Mutating a nanobody against a Micromonospora DUF664 domain-containing protein

The target is a DUF664 domain-containing protein from Micromonospora.

Target sequence: MSLRTYAADEREMLLVFLQRQRDQVVCGVADFPEDARRVATPNGLTVPRLVCHLRDVERCWLRRWFAGEKDLAAFGLDTDDLGVPPTPDRVPLPELVEAYVAESRRCDEVVAAHGLDDVAANGRHTLRWILHHLVAETARHLGHLDLLREAAAGGPADGPVDGGATVITPAPAVRPRTGASPR

Starting nanobody, numbered sequentially along the chain: QVQLVESGGGLVQPGGSLRLSCAASGFTFKRGIMGWYRQAPGKQRELVARFYNGKFKDYADSVKGRFTISGDNAKNTVYLQMNSLKPEDTAVYYCNALPFGGGGSGDGYEYWGQGTQVTVSS

Predicted complex (target, then binder):
């Protein structure tokens, strides 16, 4: 096996590093139990919300702002029959992962068609900048995923019973983000 | 040392089936990503299927519904069952692995097999 990633140019390294982060997110979610889907960080981030967010981040940065595609929903599912935008809280994890992976492949088509110095349709960012941002953003949330997986596997320890037990509070419902810039 | 050995390629008529095998040593496929890629003459290598932590399966659109990736834990082997083969499926098929090491001691490298030829021709 050659050391291809070590000797690769900047473009290849950016794409490999981004794909490595995506792959680790998928691995981390693939065996995450559905009955722990409401385990949350203190600020309400859950595994379903994290996956949905990462899919939206790629869609917004590469397709909406870089490529200038219009009418992209933040999450790719149609509204349900009640006219309410779908939320990740009610979507099975395998379906959320499938949507994330499909979005990644669609975004790769955009990247393949452009050079690193091409400027986004929004006039503010190069593709180079966007790819660096996506690597950092995905890696940061992979860290959050690691913590969520740890919490789900161990849960809060039974504390002393002198005043109560430690509990994990379910995350509140998150309103779908529409038209907003991803963070 | 991680080592991947592909087998099962060959010549088959359109509509036929083949099963590719990838025997792994040096890691278990339940703790990483195994994948199949292919490269046709004059074309770029492309993803066919990925198998994440022995659970999540992902397929290229061109093979979805026809190809199935699977694994055998006892043999530490990943398979690609290819049904309804078309001339467009003619390529060298490569097994790929990205093992995740524990405790930060993994080597971090992506590994490839030598490839196995699949030819779909009347």
């Amino acid at each position: 096996m050659s050391l291809r990633t070590y000797a690769a140019d900047e473009r290849e390294m950016l794409l490999v590093f981004l794909q490595r982060q995506r792959d680790q997110v998928v691995c981390g979610v693939a065996d995450f139990p559905e009955d722990a889907r409401r385990v949350a960080t203190p600020n309400g981030l859950t595994v379903p919300r994290l996956v949905c967010h990462l899919r939206d981040v790629e869609r917004c940065w590469l397709r909406r702002w870089f490529a200038g595609e219009k009418d992209l929903a933040a999450f790719g599912l149609d509204t349900d029959d009640l006219g309410v935008p779908p939320t990740p809280d009610r979507v099975p994890l395998p379906e959320l992962v499938e949507a994330y992976v499909a979005e990644s492949r669609r975004c790769d088509e955009v990247v393949a068609a452009h050079g690193l110095d091409d400027v986004a349709a929004n006039g503010r960012h190069t593709l180079r900048w966007i790819l660096h941002h996506l690597v950092a953003e995905t890696a940061r949330h992979l860290g959050h995923l690691d913590l969520l997986r740890e919490a789900a596997a161990g849960g809060p320890a039974d504390g002393p019973v002198d005043g109560g037990a430690t509990v994990i509070t379910p995350a509140p419902a998150v309103r779908p983000r529409t038209g907003a810039s991803p963070r | 040392q991680v080592q991947l050995v592909e087998s099962g390629g060959g010549l088959v008529q359109p509509g036929g089936s083949l099963r590719l095998s990838c025997a792994a040593s040096g890691f278990t496929f339940k703790r990483g990503i195994m994948g199949w890629y292919r490269q046709a003459p004059g074309k770029q290598r492309e993803l066919v299927a990925r198998f994440y932590n022995g659970k999540f399966k992902d397929y290229a659109d061109s093979v979805k519904g026809r190809f199935t990736i699977s694994g055998d834990n006892a043999k530490n082997t990943v398979y690609l069952q290819m049904n309804s083969l078309k001339p467009e499926d003619t390529a060298v098929y490569y097994c790929n692995a990205l093992p995740f090491g524990g405790g930060g001691s993994g080597d971090g490298y992506e590994y490839w097999g030598q490839g196995t030829q699949v030819t779909v021709s009347s």

All structures and binding effects described here are computed predictions, and none has been measured.

What does p.Asn53Ala, in the binder's CDR2, do to the starting design? Result: It is predicted to boost binding. Asn53 lay against target Cys27 and hydrogen-bonded to its backbone, whereas alanine only grazes target Cys27, Ala30 and Asp31. The binder shifts, its Lys55 forms a salt bridge with target Asp31, and its Arg50 settles against target Gln19 and Asp23. The smaller side chain may allow a closer fit. This mutant becomes the reference, the design on which further mutations are made and judged.

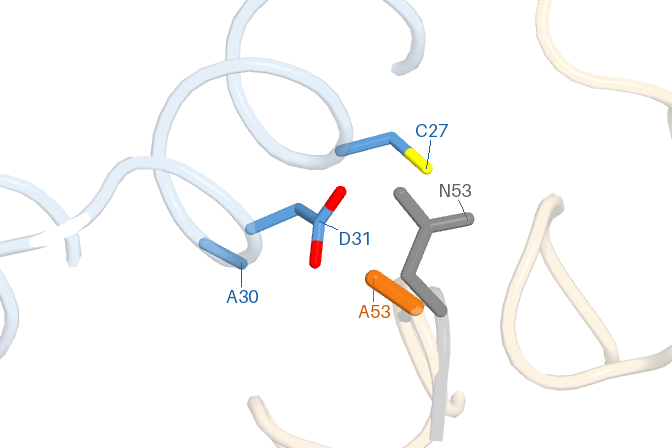
The p.Asn53Ala site beside target Cys27, Ala30 and Asp31, with the old side chain gray, the new one orange and target residues blue. Each close-up shows one of several predicted models, with close polar atoms joined by dashes; some don't hold up in repeat predictions, and the text doesn't count them.

How does p.Arg50Leu/p.Tyr52Ala/p.Gly108Trp fare? Result: It is expected to hurt badly, and no reliable complex is modelled. In the reference, CDR2 residue Arg50 pairs with target Asp23, Tyr52 hydrogen-bonds to that aspartate and covers target Val26 and Cys27, and the CDR3 backbone at Gly108 bonds to target Arg20. Lost polar partners or the bulk of tryptophan could be responsible. The reference is unchanged.

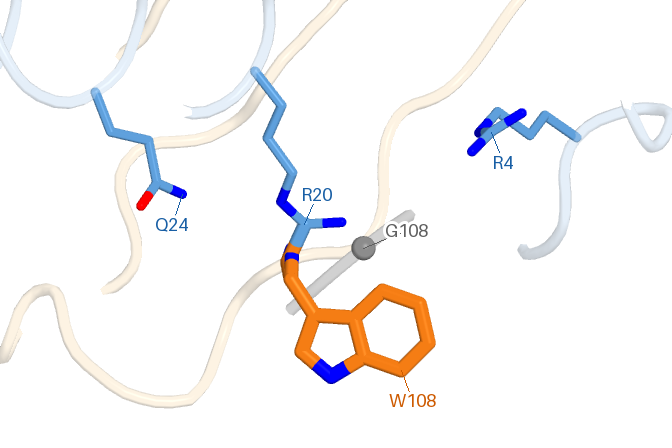
The p.Gly108Trp site with target Arg4, Arg20 and Gln24.

What follows from p.Arg50Asn/p.Lys55Arg, both in CDR2? Result: The pair is predicted to diminish binding. Short, neutral Asn50 gives up the salt bridge to target Asp23. Arg55 stays positive but bonds to the backbone of target Ala30 instead of pairing with Asp31. Binder Glu110 also loses its bridge to target Arg20. Weaker charge pairing is a plausible cause, and neither mutation is kept.

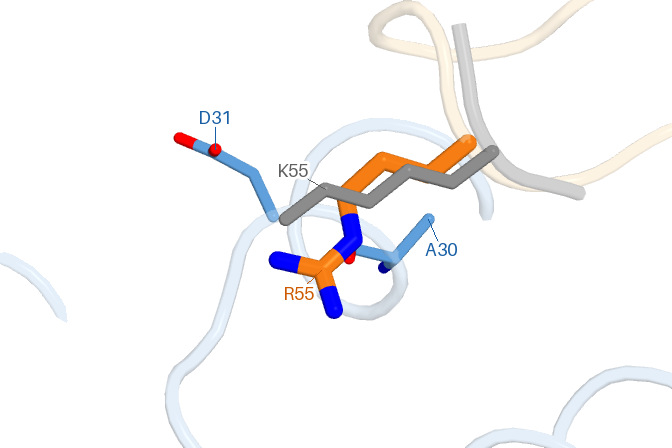
The p.Lys55Arg site with target Ala30 and Asp31.

What is the effect of p.Thr28Asn/p.Asp58Glu/p.Gly102Glu, one mutation in each CDR? Result: Together they are expected to help. Binder positions 28 and 102 have no lasting hold on the target before or after. Glu58, like the shorter aspartate, rests on target Val101 and pairs with Arg105. Binder Tyr52 switches its hydrogen bond from target Asp23 to Arg105, and binder Ala53 and Lys55 close up to target Cys27 and Ala30. These rearrangements do not reveal which mutation matters. All three enter the reference.

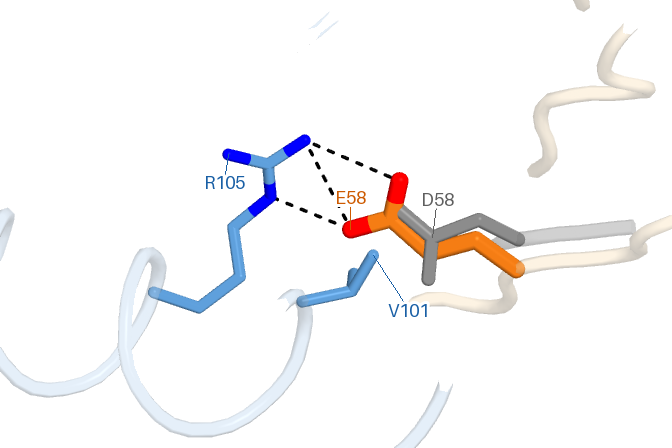
The p.Asp58Glu site with target Val101 and Arg105.

What happens with p.Ile33Asp/p.Tyr52Arg/p.Phe100Pro? Result: The prediction is severely damaging, with no trustworthy placement of the binder. Its Ile33 in CDR1, Tyr52 in CDR2 and Phe100 in CDR3 all lie against target Asp23 and Cys27. Two charges and a proline probably dismantle this largely nonpolar cover, and Asp33 would face a like charge. The mutant is dropped.

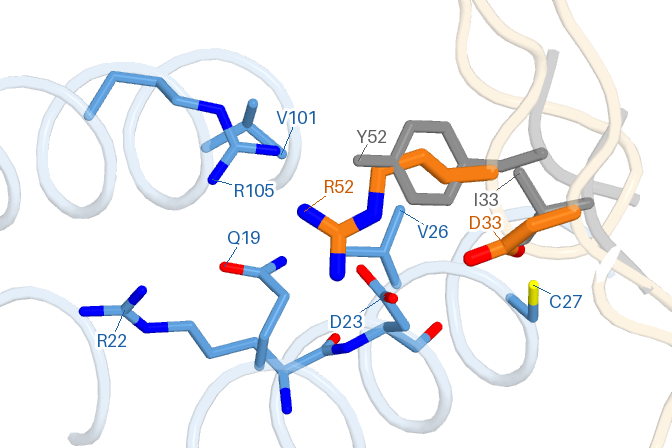
The p.Tyr52Arg and p.Ile33Asp sites near target Asp23, Val26 and Cys27, with the mutant laid onto the earlier design's pose.

How does the binder respond to p.Leu98Ile/p.Gly104Phe in CDR3? Result: A large boost to binding is predicted. Leu98 leaned on target Arg20, while isoleucine merely brushes Arg20 and Asp23. Position 104, previously unengaged, now spreads a ring over target Cys27, Gly28, Asp31 and Arg149 and bonds through its backbone to target Gln24. Binder Arg31 gains a salt bridge to target Asp31, though it also nears the like-charged Arg149, and binder Tyr109 reaches target Arg4. The newly covered surface is the likelier explanation, but the mutations are not tested apart. Both join the reference.

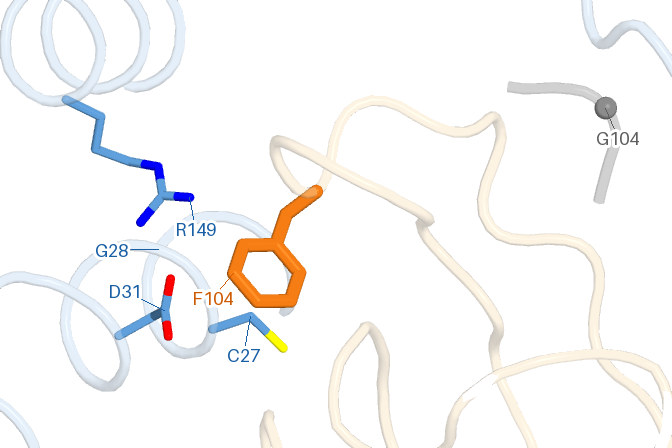
The p.Gly104Phe site with target Cys27, Gly28, Asp31 and Arg149, with the old binder laid onto the new pose.

What comes of p.Gly32Leu/p.Arg50Lys? Result: Predicted binding diminishes sharply. Gly32 in CDR1 skimmed target Cys27, and leucine finds no stable partner. Lys50 preserves the salt bridge to target Asp23, but the binder moves, pulling its Ala53 off target Cys27 and its Phe100 off target Arg20 and Asp23. New contacts elsewhere evidently do not compensate. Either the added bulk or the loss of arginine's shape could be the cause, and the reference stands.

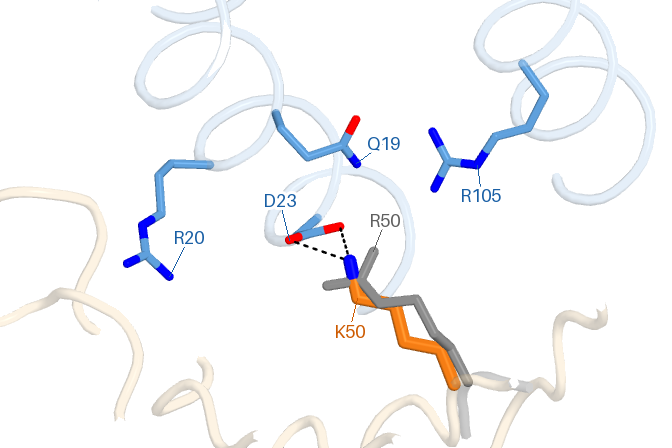
The p.Arg50Lys site with target Gln19, Arg20, Asp23 and Arg105.

What does p.Phe104Tyr change? Result: It is predicted to be tolerated, with about the same binding. The ring covers the same target residues, and its hydroxyl adds a hydrogen bond to target Asp31, while binder Tyr109 no longer rests against target Arg4. An extra hydrogen bond need not bring a net gain. The reference retains phenylalanine.

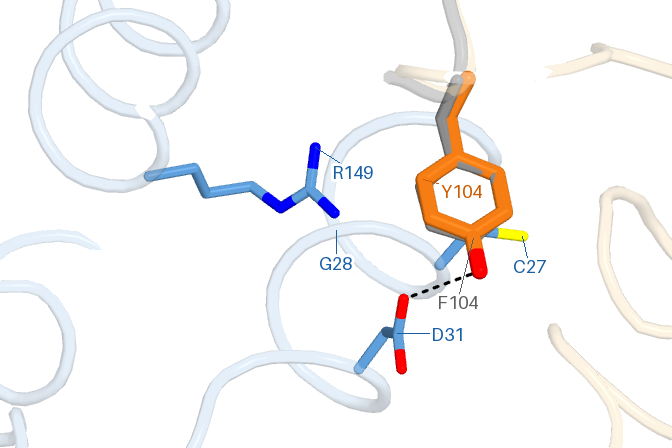
The p.Phe104Tyr site with target Cys27, Gly28, Asp31 and Arg149.

What about p.Ile33Asn/p.Ala53Phe? Result: This combination is expected to hurt greatly, and the model cannot dock it with confidence. Both original binder residues touch target Cys27, and Ile33 also meets target Asp23. Asparagine makes a nonpolar contact polar, while phenylalanine may crowd a space that suits alanine. Neither is carried forward.

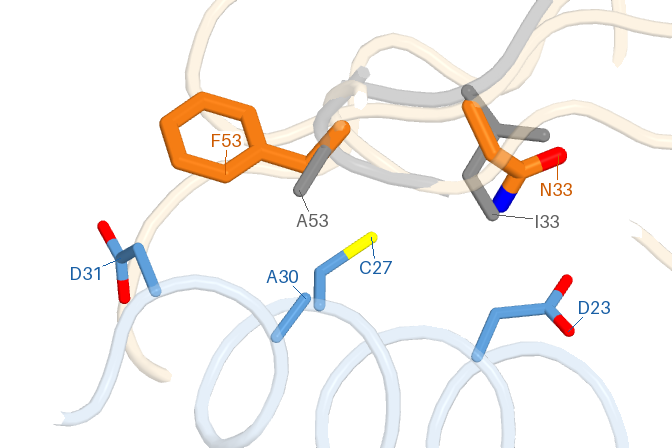
The p.Ala53Phe and p.Ile33Asn sites with target Asp23, Cys27, Ala30 and Asp31.

How does p.Lys55Asn/p.Asp107Ile compare with the reference? Result: It is predicted to be highly damaging. In CDR3, Ile107 reaches target Phe17 and Arg20, which the aspartate did not engage. However, Asn55 loses the lysine's contact with target Ala30 and its salt bridge to Asp31. Binder Arg31 also releases target Asp31, and binder Phe104 loses target Gln24 and Gly28. These losses seem to outweigh the new hydrophobic contact, and the mutant is set aside.

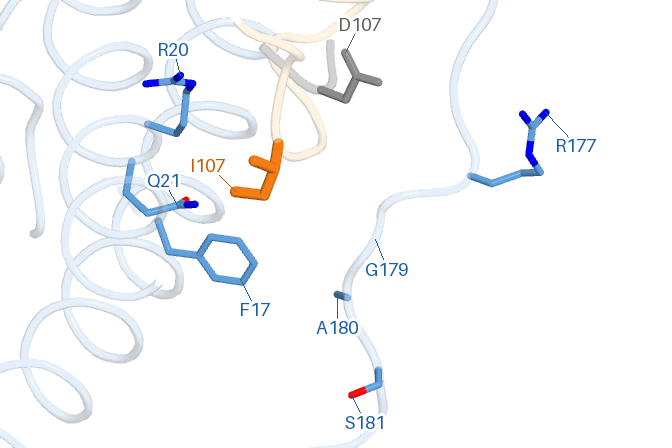
The p.Asp107Ile site with target Phe17, Arg20 and Gln21.

What does p.Tyr52Ala do alone? Result: It is predicted to diminish binding greatly. The tyrosine covered target Val26 and Cys27, but alanine scarcely reaches Val26. The binder slides, separating its Lys55 from target Asp31, its Phe56 from target Val101 and its Phe100 from target Arg20. The ring appears to brace the wider interface, and it stays in the reference.

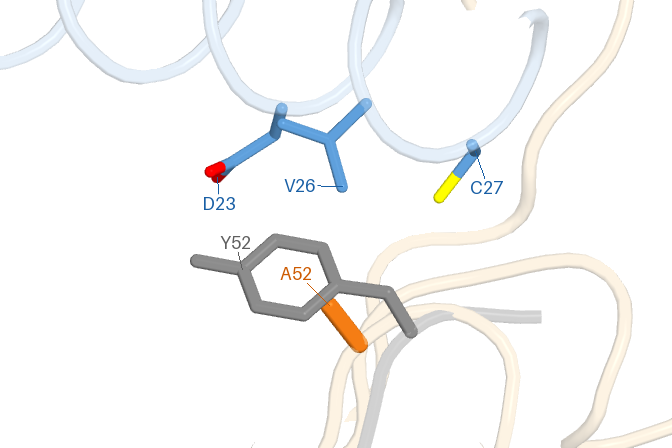
The p.Tyr52Ala site with target Asp23, Val26 and Cys27.

What is the outcome of p.Phe104Asp? Result: Severe damage to binding is predicted. Aspartate keeps none of the ring's contacts, and the links from binder Arg31 to target Asp31 and from binder Phe100 to target Arg20 disappear too. A small acid probably cannot cover this patch and may be repelled by target Asp31. This single mutation supports an important role for Phe104, which remains.

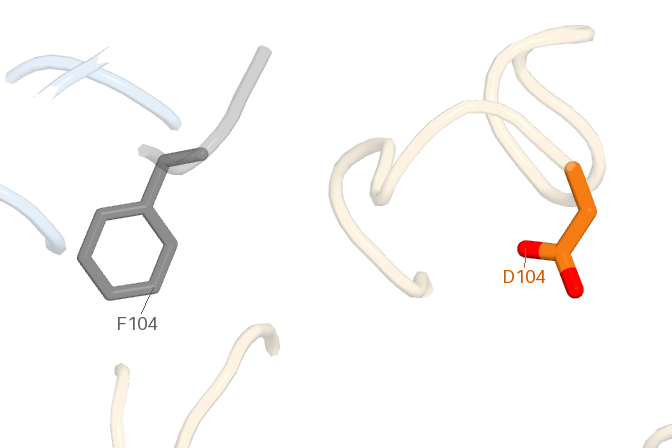
The p.Phe104Asp site, with the old binder laid onto the new pose and no target residue near enough to draw.

Where does p.Ile33Arg/p.Ile98Lys/p.Phe104Asn lead? Result: It is expected to hurt heavily, yielding no dependable bound structure. The binder loses both Ile33 and Phe104 from around target Cys27, and Lys98 would bring a positive charge near target Arg20. Any of these could contribute, and none is adopted.

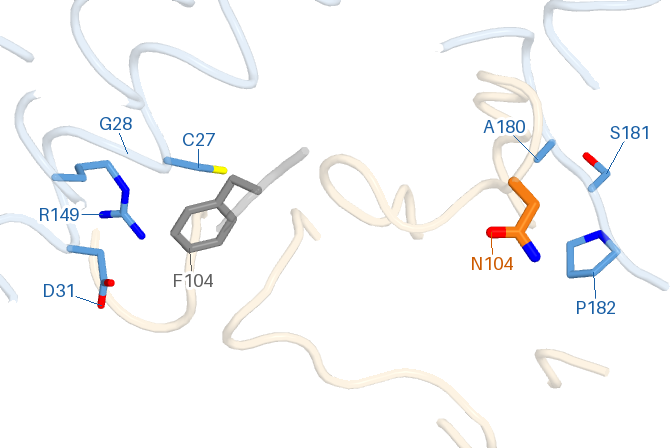
The p.Phe104Asn site near target Cys27, Gly28, Asp31 and Arg149, with the mutant laid onto the earlier design's pose.

How does p.Tyr109Gly, in CDR3, affect the complex? Result: Binding is predicted to diminish. Tyrosine both lay against target Arg4 and hydrogen-bonded to it, and glycine does neither. Binder Arg31 also loses its salt bridge to target Asp31, perhaps because a more flexible loop positions the binder less firmly. The reference keeps Tyr109.

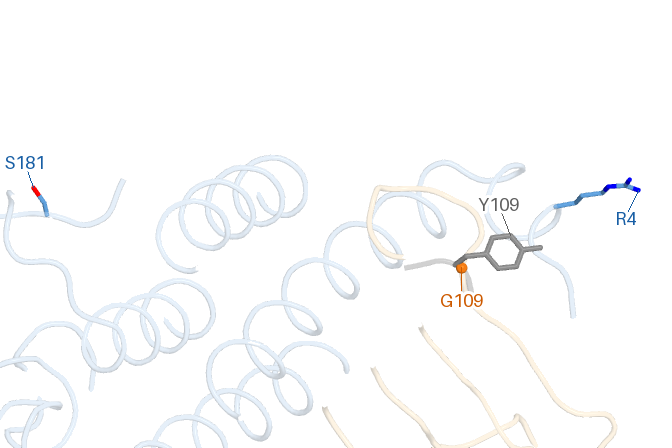
The p.Tyr109Gly site with target Arg4 and Ser181.

And p.Glu110Asp, the next position along? Result: The mutation is expected to be about neutral. Either acid forms the salt bridge to target Arg20, suggesting that charge matters more than length here. Glutamate is retained.

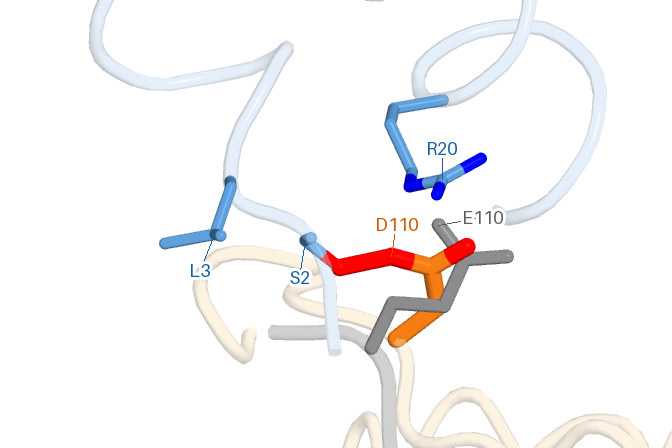
The p.Glu110Asp site with target Ser2, Leu3 and Arg20.

What does p.Phe104Ser/p.Tyr109Glu do? Result: It is predicted to be damaging. Ser104 leaves the patch around target Gly28 uncovered, and Glu109 meets target Tyr6 rather than pairing with Arg4 as its charge might suggest. The binder repositions, and its Arg31 parts from target Asp31. Losing the two rings plausibly explains the decline, although the contacts do not show why it is milder than with aspartate at 104. The reference is unchanged.

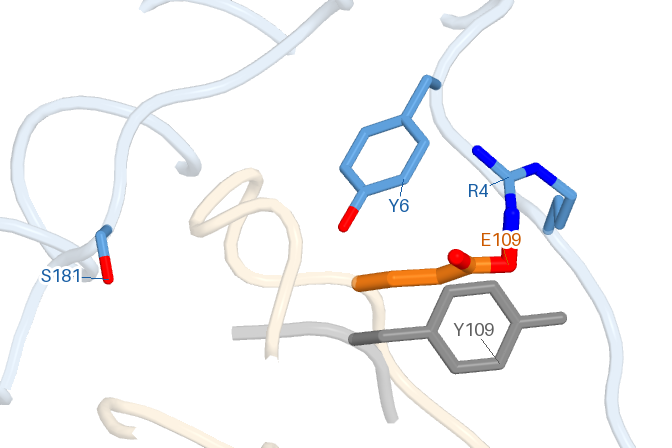
The p.Tyr109Glu site with target Arg4, Tyr6 and Ser181.

What results from p.Arg50Ile/p.Ala53Pro? Result: The pair is expected to hurt substantially. Ile50 cannot form the salt bridge to target Asp23. Pro53 fits against target Cys27 and Ala30, but the binder shifts, its Tyr52 leaves target Cys27 and its Lys55 leaves target Ala30 and Asp31. The missing charge, the rigid proline or both may be responsible, and the mutant is not kept.

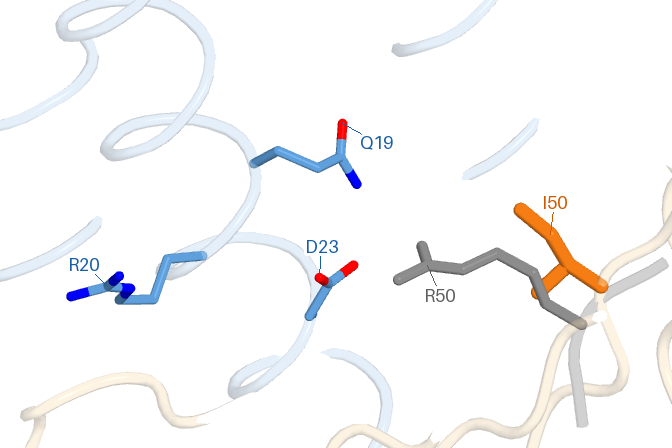
The p.Arg50Ile site with target Gln19, Arg20 and Asp23.

The best design overall is p.Thr28Asn/p.Asn53Ala/p.Asp58Glu/p.Leu98Ile/p.Gly102Glu/p.Gly104Phe. It is predicted to bind far better than the starting nanobody, with a confidently modelled interface.

Final sequence: QVQLVESGGGLVQPGGSLRLSCAASGFNFKRGIMGWYRQAPGKQRELVARFYAGKFKEYADSVKGRFTISGDNAKNTVYLQMNSLKPEDTAVYYCNAIPFGEGFSGDGYEYWGQGTQVTVSS

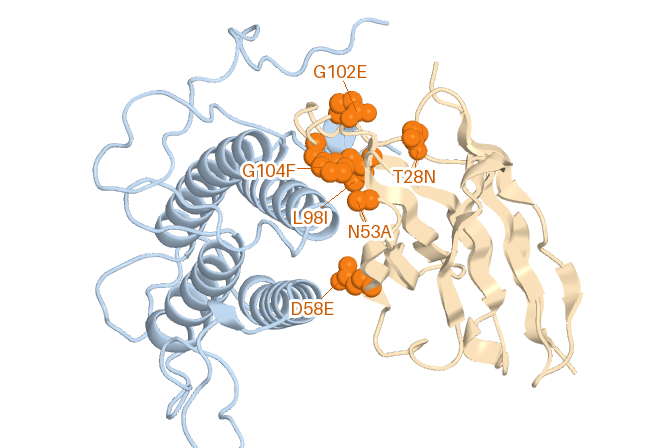
The whole final complex, with the target pale blue, the binder pale orange and side chains that differ from the start as orange spheres.

The predictions favor a binder that covers the target helix from Arg20 to Asp31, especially around Cys27, with aromatic and nonpolar side chains. Single mutations give the clearest support for tyrosine at binder position 52, phenylalanine or tyrosine at 104, small alanine at 53 and tyrosine at 109 facing target Arg4. Binder Ile33 and Phe100 complete this cover, though they are changed only in combinations. Binder Phe56, never mutated, rests on target Val97, Glu98 and Val101.

Around this core, the models favor complementary charges: binder Arg50 for target Asp23, binder Arg31 and Lys55 for target Asp31, and acids at binder positions 58 and 110 for target Arg105 and Arg20, respectively. They argue against shrinking the rings at 52, 104 or 109 and, with less certainty because the mutations come in groups, against polar residues at 33, a large ring at 53 and replacement of Arg50 or Lys55.